# Side-chain swaps in a nanobody against an Oscillospiraceae protein

Target sequence: MTFPKILDGARVLYYTQQDYYGTVRYTTGEIAEYIRYLVICKYEKDAQYYLFGCNAEYEVVSDFPSVSVEQCMLIAENSYERDVSWIAMN

Starting nanobody: QVQLVESGGGLVQAGGSLRLSCAASGRTLGTLAIGWFRQAPGKEREFVAAIRWSIGRTYYADSVKGRFTISRDNAKNTVYLQMNSLKPEDTAVYYCAAAQYFRRYEEEGLYYYWGQGTQVTVSS

The target was a large polyvalent protein-associated domain-containing protein from an Oscillospiraceae bacterium, possibly a single domain of it. The site comprised strand residues, including Val24, Glu33 and Val61 to Pro65, and loop residues such as Asp8, Tyr26 and Thr27. The nanobody's CDR2 faced the target's Asp8, Asp63, Tyr43 and Tyr50, while CDR3 covered most of the remainder. Both chains are numbered sequentially.

Binding was never measured; all structures and outcomes were computed. Each mutant was built on and compared with the template, the best design up to that point.

## Y101L

With Y101L introduced, predicted affinity for the target fell. In CDR3, Tyr101 had rested against the target's Val24, Glu33 and Val61 and hydrogen-bonded to Glu33. Leucine kept only the valine contacts. The binder's Arg104 gained a hydrogen bond to target Tyr26, which apparently did not compensate in this setting.

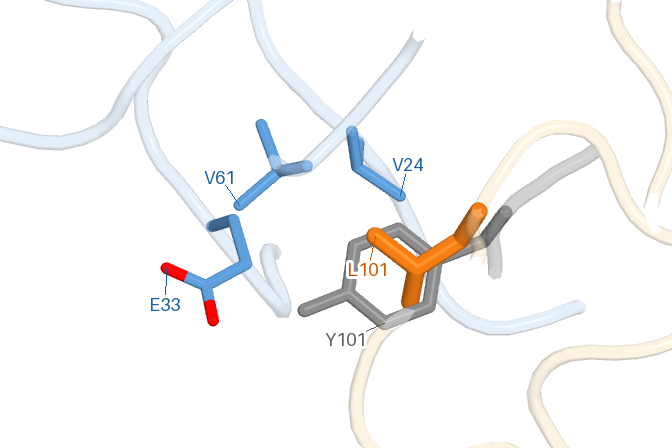
Y101L beside target Val24, Glu33 and Val61, with the old side chain gray, the new one orange and target residues blue. Throughout, dashed lines are the polar contacts of just the one model drawn; the text counts only contacts that most of the models share.

## R52V+F102A

Following R52V+F102A, the target was predicted to be bound far worse than by the template, and no reliable complex emerged. Arg52 in CDR2 had formed salt bridges with the target's Asp8 and Asp63, while Phe102 in CDR3 had covered target Val60 to Asp63. Losing the charge, the hydrophobic bulk or both could have been responsible.

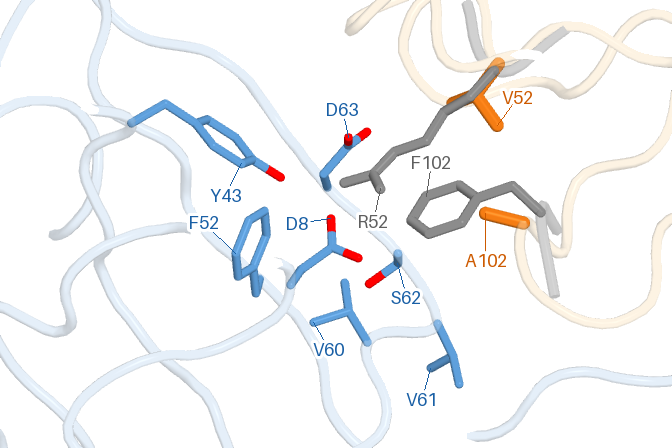
R52V+F102A laid onto the template's pose, near target Asp8 and Val60 to Asp63.

## F102T+Y112F

The F102T+Y112F mutant was expected to bind much more loosely and could not be placed with confidence. Threonine offered less nonpolar surface than Phe102. In CDR3, Y112F removed the hydroxyl with which Tyr112 could hydrogen-bond to the backbone of target Arg25 and Tyr26. The two effects could not be separated.

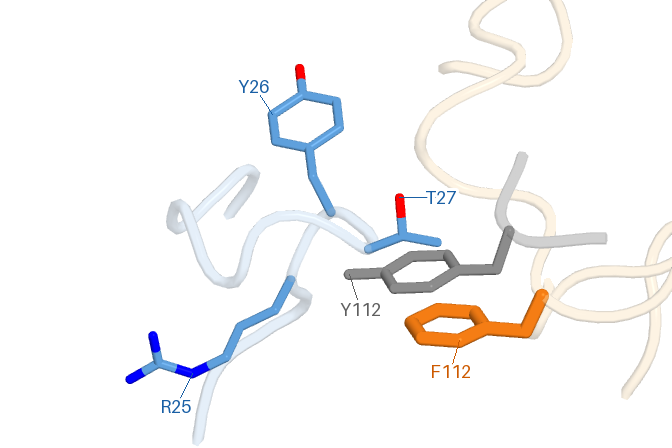
Y112F beside target Arg25, Tyr26 and Thr27.

## R52N+Y101K+R104G

With R52N+Y101K+R104G, modelled affinity dropped sharply, leaving the binding geometry uncertain. Arg104 in CDR3 had formed a salt bridge with target Glu33 and a hydrogen bond to the Ala32 backbone. Removing it and Arg52 stripped partners from three target carboxylates, which a lysine at binder position 101 seemingly could not offset.

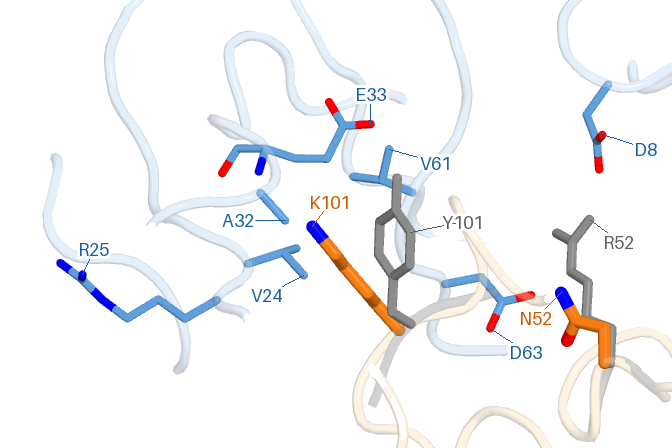
R52N and Y101K laid onto the template's pose, near target Asp8, Val24, Glu33 and Asp63.

## Y101D+E107D+G109N

After Y101D+E107D+G109N, far weaker binding was predicted, without a dependable pose. Asp101 would have brought negative charge near target Glu33. Shortening the binder's Glu107 may have broken its hydrogen bond to target Tyr26, and replacing Gly109 may have disturbed CDR3's backbone pairing with target Thr27.

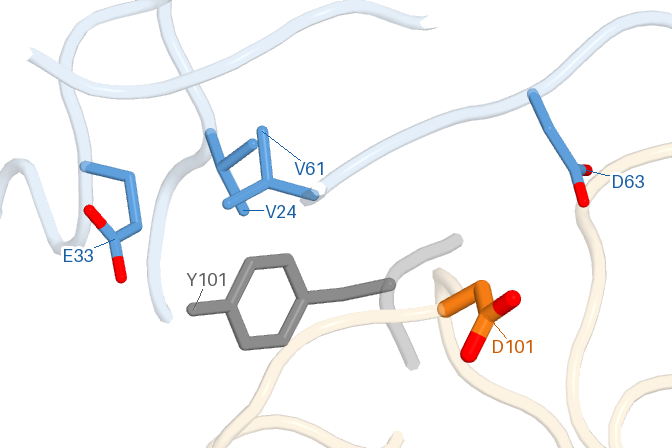
Y101D laid onto the template's pose, near target Val24, Glu33, Val61 and Asp63.

## R52T+R104A+Y112H

R52T+R104A+Y112H gave a much looser predicted binder with no settled orientation. The same two arginines were again replaced by neutral residues, and histidine was probably too short to reproduce Tyr112's bonds to the target backbone. No single swap could be blamed.

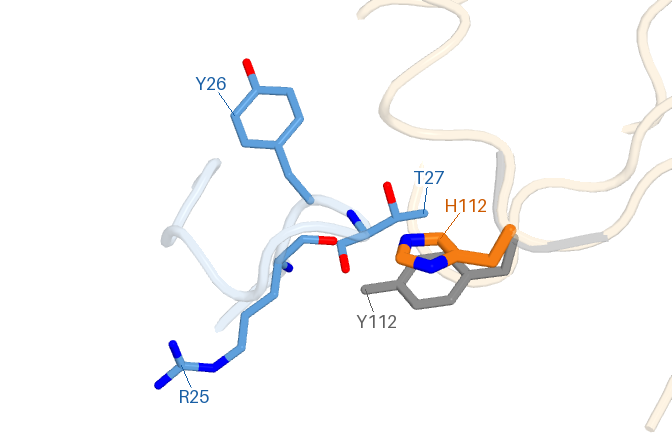
Y112H laid onto the template's pose, near target Arg25, Tyr26 and Thr27.

## F102Q+G109S

With F102Q+G109S in place, computed affinity fell steeply and no convincing complex formed. Glutamine put a polar amide where Phe102 had lain along the target's Val60 to Asp63 stretch. Ser109 may have crowded or reshaped the close backbone approach to target Thr27.

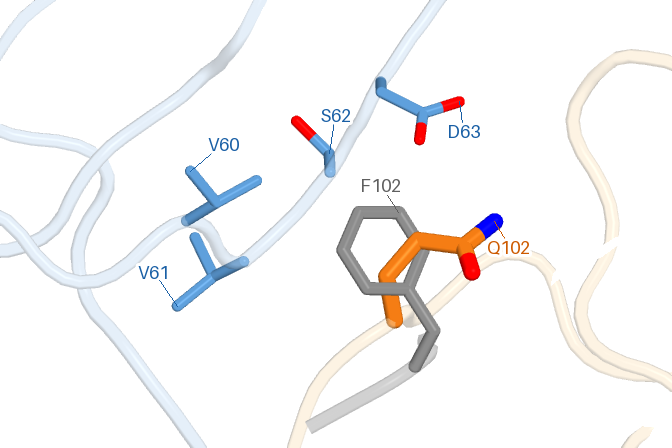
F102Q beside target Val60 to Asp63.

## Y101N+Y112M

Following Y101N+Y112M, the target was expected to be held far less well, and the pose was unresolved. Both CDR3 tyrosines lost their rings and hydroxyls. Methionine, in particular, could not supply Tyr112's hydrogen bonds to the backbone of target Arg25 and Tyr26.

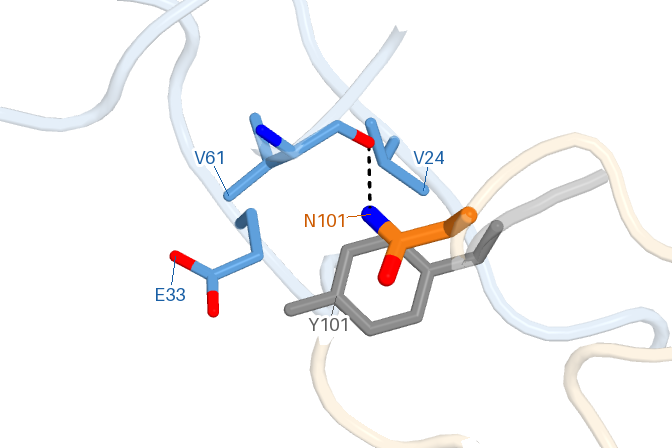
Y101N beside target Val24, Glu33 and Val61.

## S54H

The S54H mutant was predicted to bind about as well as the template. In CDR2, histidine preserved Ser54's hydrogen bond to target Asp63 and added packing against Asp63 and Pro65, while the binder's Tyr112 lost its bond to the target's Tyr26 backbone. Gain and loss may have cancelled, and the template stayed unchanged.

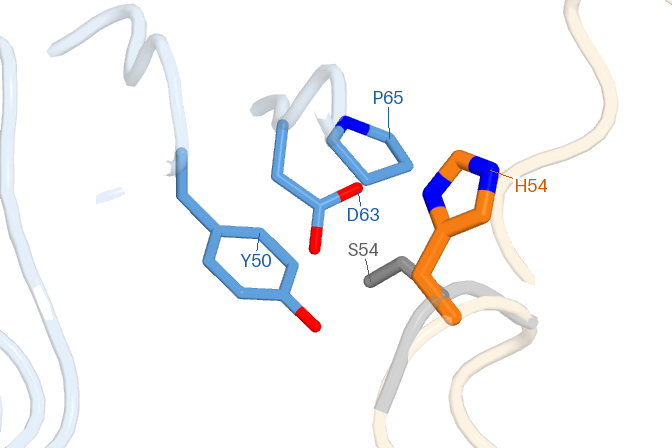
S54H beside target Tyr50, Asp63 and Pro65.

## S54T+F102L+Y112F

With S54T+F102L+Y112F, predicted affinity fell greatly, and no trustworthy pose was obtained. Each swap was conservative: Thr54 kept a hydroxyl, Leu102 stayed hydrophobic and Phe112 remained aromatic. The missing Tyr112 hydroxyl, shared with F102T+Y112F, was a plausible but unproven cause.

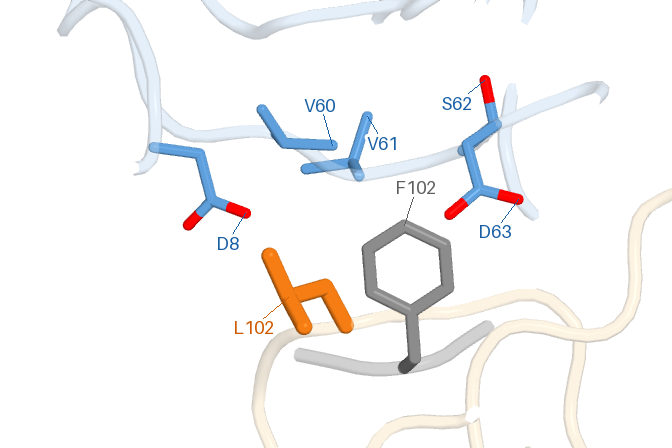
F102L near target Asp8 and Val60 to Asp63.

## G30S+Q100T

Following G30S+Q100T, the target was predicted to be bound better, and this mutant became the template. Neither position 30 in CDR1 nor 100 in CDR3 touched the target consistently, before or after. The binder's Arg103 gained contact with target Val61, suggesting an indirect effect on loop shape that could not be assigned to either swap.

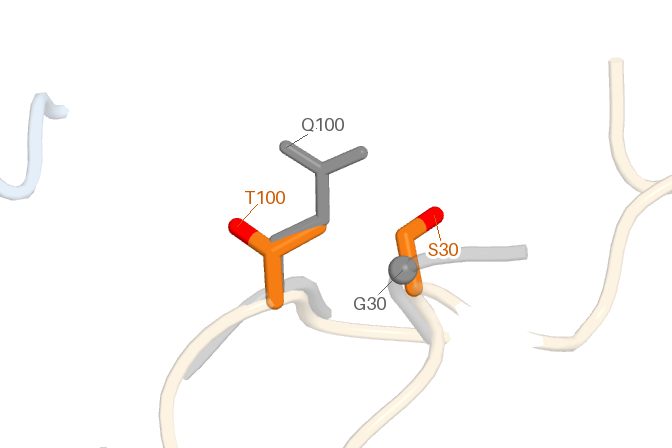
G30S+Q100T, with no target residue near enough to be drawn.

## T28N+W53L+Y101A

The T28N+W53L+Y101A mutant was modelled as a tighter binder, and all three swaps were carried forward. Positions 28 in CDR1 and 53 in CDR2 made no lasting target contact in either form. Ala101 touched only target Val24, so Tyr101's hydrogen bond to Glu33 was dispensable here.

Elsewhere, binder Thr31 gained packing on target Phe64, Leu32 left target Ser62, and Arg52 lost a hydrogen bond to target Tyr43. These shifts did not readily explain the improvement.

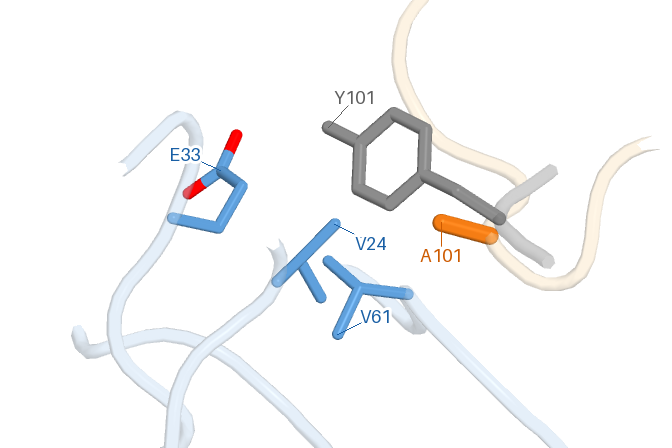
Y101A beside target Val24, Glu33 and Val61.

## I55S+R103P

With I55S+R103P, expected affinity declined sharply. In CDR2, Ile55 had lain against the target's Tyr43 and Tyr50, but serine reached only Tyr43. Arg103, which in this template formed salt bridges with target Glu33 and Glu59, gave way to a proline that merely touched Glu33 and Val61. New contacts from binder Arg52 to target Tyr43 and from Ser54 to target Tyr50 apparently could not repay these losses.

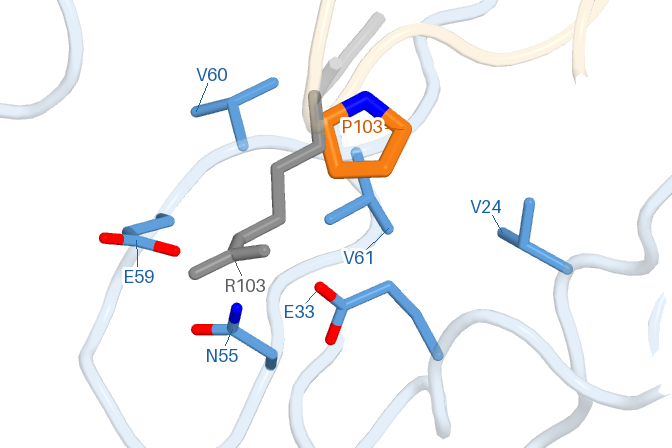
R103P near target Glu33, Glu59, Val60 and Val61.

## F102N+R104H+E107R

After F102N+R104H+E107R, binding was predicted to be far poorer, with no credible pose. Phe102, whose backbone now hydrogen-bonded to target Val61, became small and polar. Mostly neutral histidine was unlikely to sustain Arg104's salt bridge to target Glu33, and E107R reversed the charge of a residue bonded to target Tyr26. Any of these could have contributed.

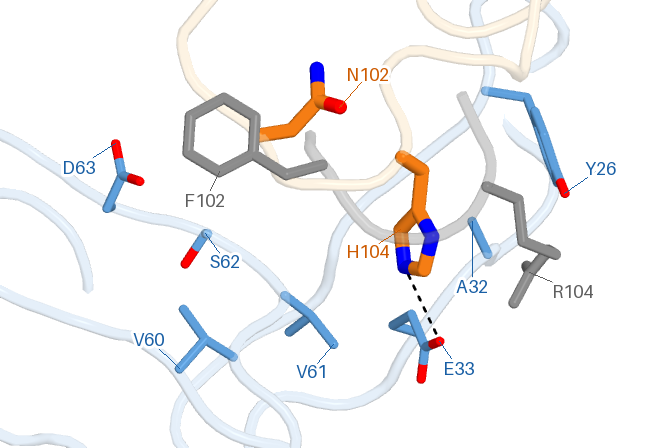
F102N and R104H near target Tyr26, Glu33 and Val60 to Asp63.

## T31N+A101Y+R103S

The T31N+A101Y+R103S mutant was computed to bind more loosely. Asn31 kept the contact with target Phe64, and the restored Tyr101 met target Val24 and Ser62 without regaining its bond to Glu33. Ser103 still touched target Val61 but lost the salt bridges to Glu33 and Glu59. As with R103P, the missing charge was a likely contributor.

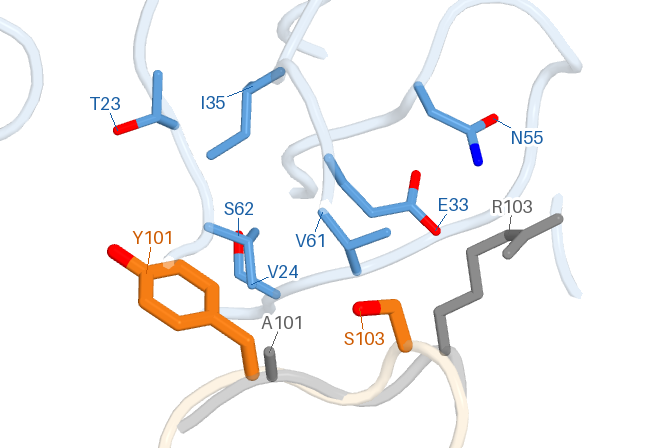
A101Y and R103S near target Val24, Glu33, Val61 and Ser62.

## F102L

With F102L alone, predicted affinity rose, and the swap entered the template. Leucine retained the backbone hydrogen bond to target Val61 and the packing along Val61 to Asp63, although binder Ala101 drew away from target Val24. No added contact explained the gain; an aliphatic side chain may simply have fitted better. The earlier decline with S54T+F102L+Y112F therefore probably reflected the companion swaps or the different template.

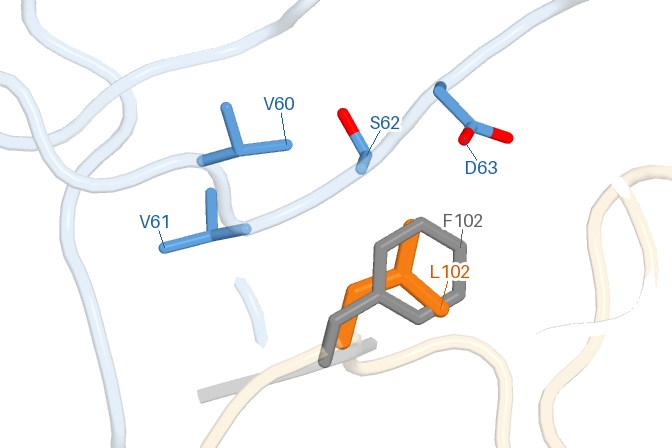
F102L beside target Val60 to Asp63.

## S54F+A101D+R103Y

Following S54F+A101D+R103Y, the target was predicted to be bound much worse, and the complex was poorly defined. Phe54 could not reproduce serine's side-chain hydrogen bond to target Asp63. Asp101 added negative charge near target Glu33 just as Tyr103 removed the positive charge paired with Glu33 and Glu59, probably a poor combination for this acidic patch.

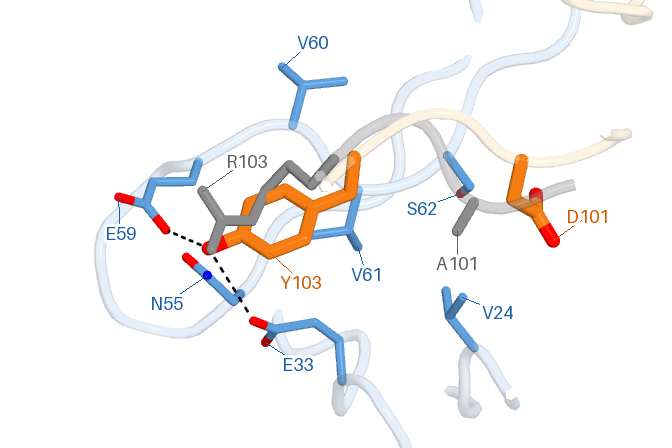
A101D and R103Y near target Val24, Glu33, Glu59 and Val61.

## The resulting design

The best design carried T28N+G30S+W53L+Q100T+Y101A+F102L. It had a confidently modelled interface and was predicted to bind far better than the starting nanobody.

Final sequence: QVQLVESGGGLVQAGGSLRLSCAASGRNLSTLAIGWFRQAPGKEREFVAAIRLSIGRTYYADSVKGRFTISRDNAKNTVYLQMNSLKPEDTAVYYCAAATALRRYEEEGLYYYWGQGTQVTVSS

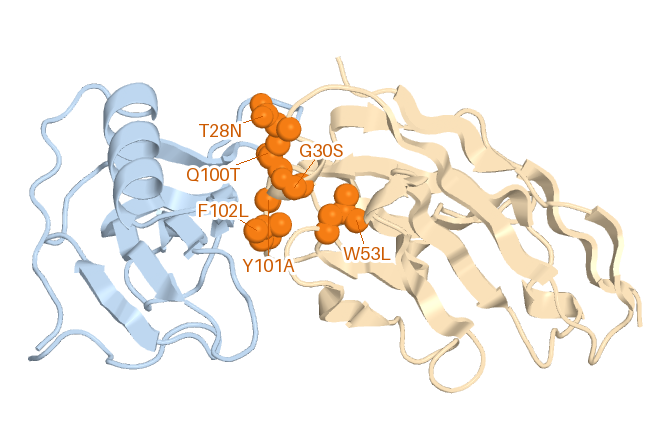
The final complex, with the target pale blue, the binder pale orange and the changed side chains as orange spheres.

## What the target asked of a binder

The predictions favored positive charge facing the target's carboxylates: binder Arg52 against Asp8 and Asp63, Arg57 against Asp8, Arg103 against Glu33 and Glu59, and Arg104 against Glu33. They also favored a sizeable hydrophobic residue at binder position 102 along target Val61 to Asp63, with leucine preferred to phenylalanine.

The best design kept Ile55 against target Tyr43 and Tyr50, and Thr31 against target Phe64. Position 54 accepted serine or histidine as a hydrogen-bond partner for target Asp63. The target's Arg25 to Thr27 segment was held by hydrogen bonds from binder Glu107, Gly109 and Tyr112, with Leu110 packed alongside. Alanine sufficed at binder position 101 in its final surroundings, and changes outside the direct contacts were worth exploring.

The predictions argued against removing Arg52, Arg103 or Arg104, placing aspartate at 101, making 102 small or polar, or replacing Gly109 or Tyr112. These cautions all came from combined swaps, so the cost of each alone remained uncertain.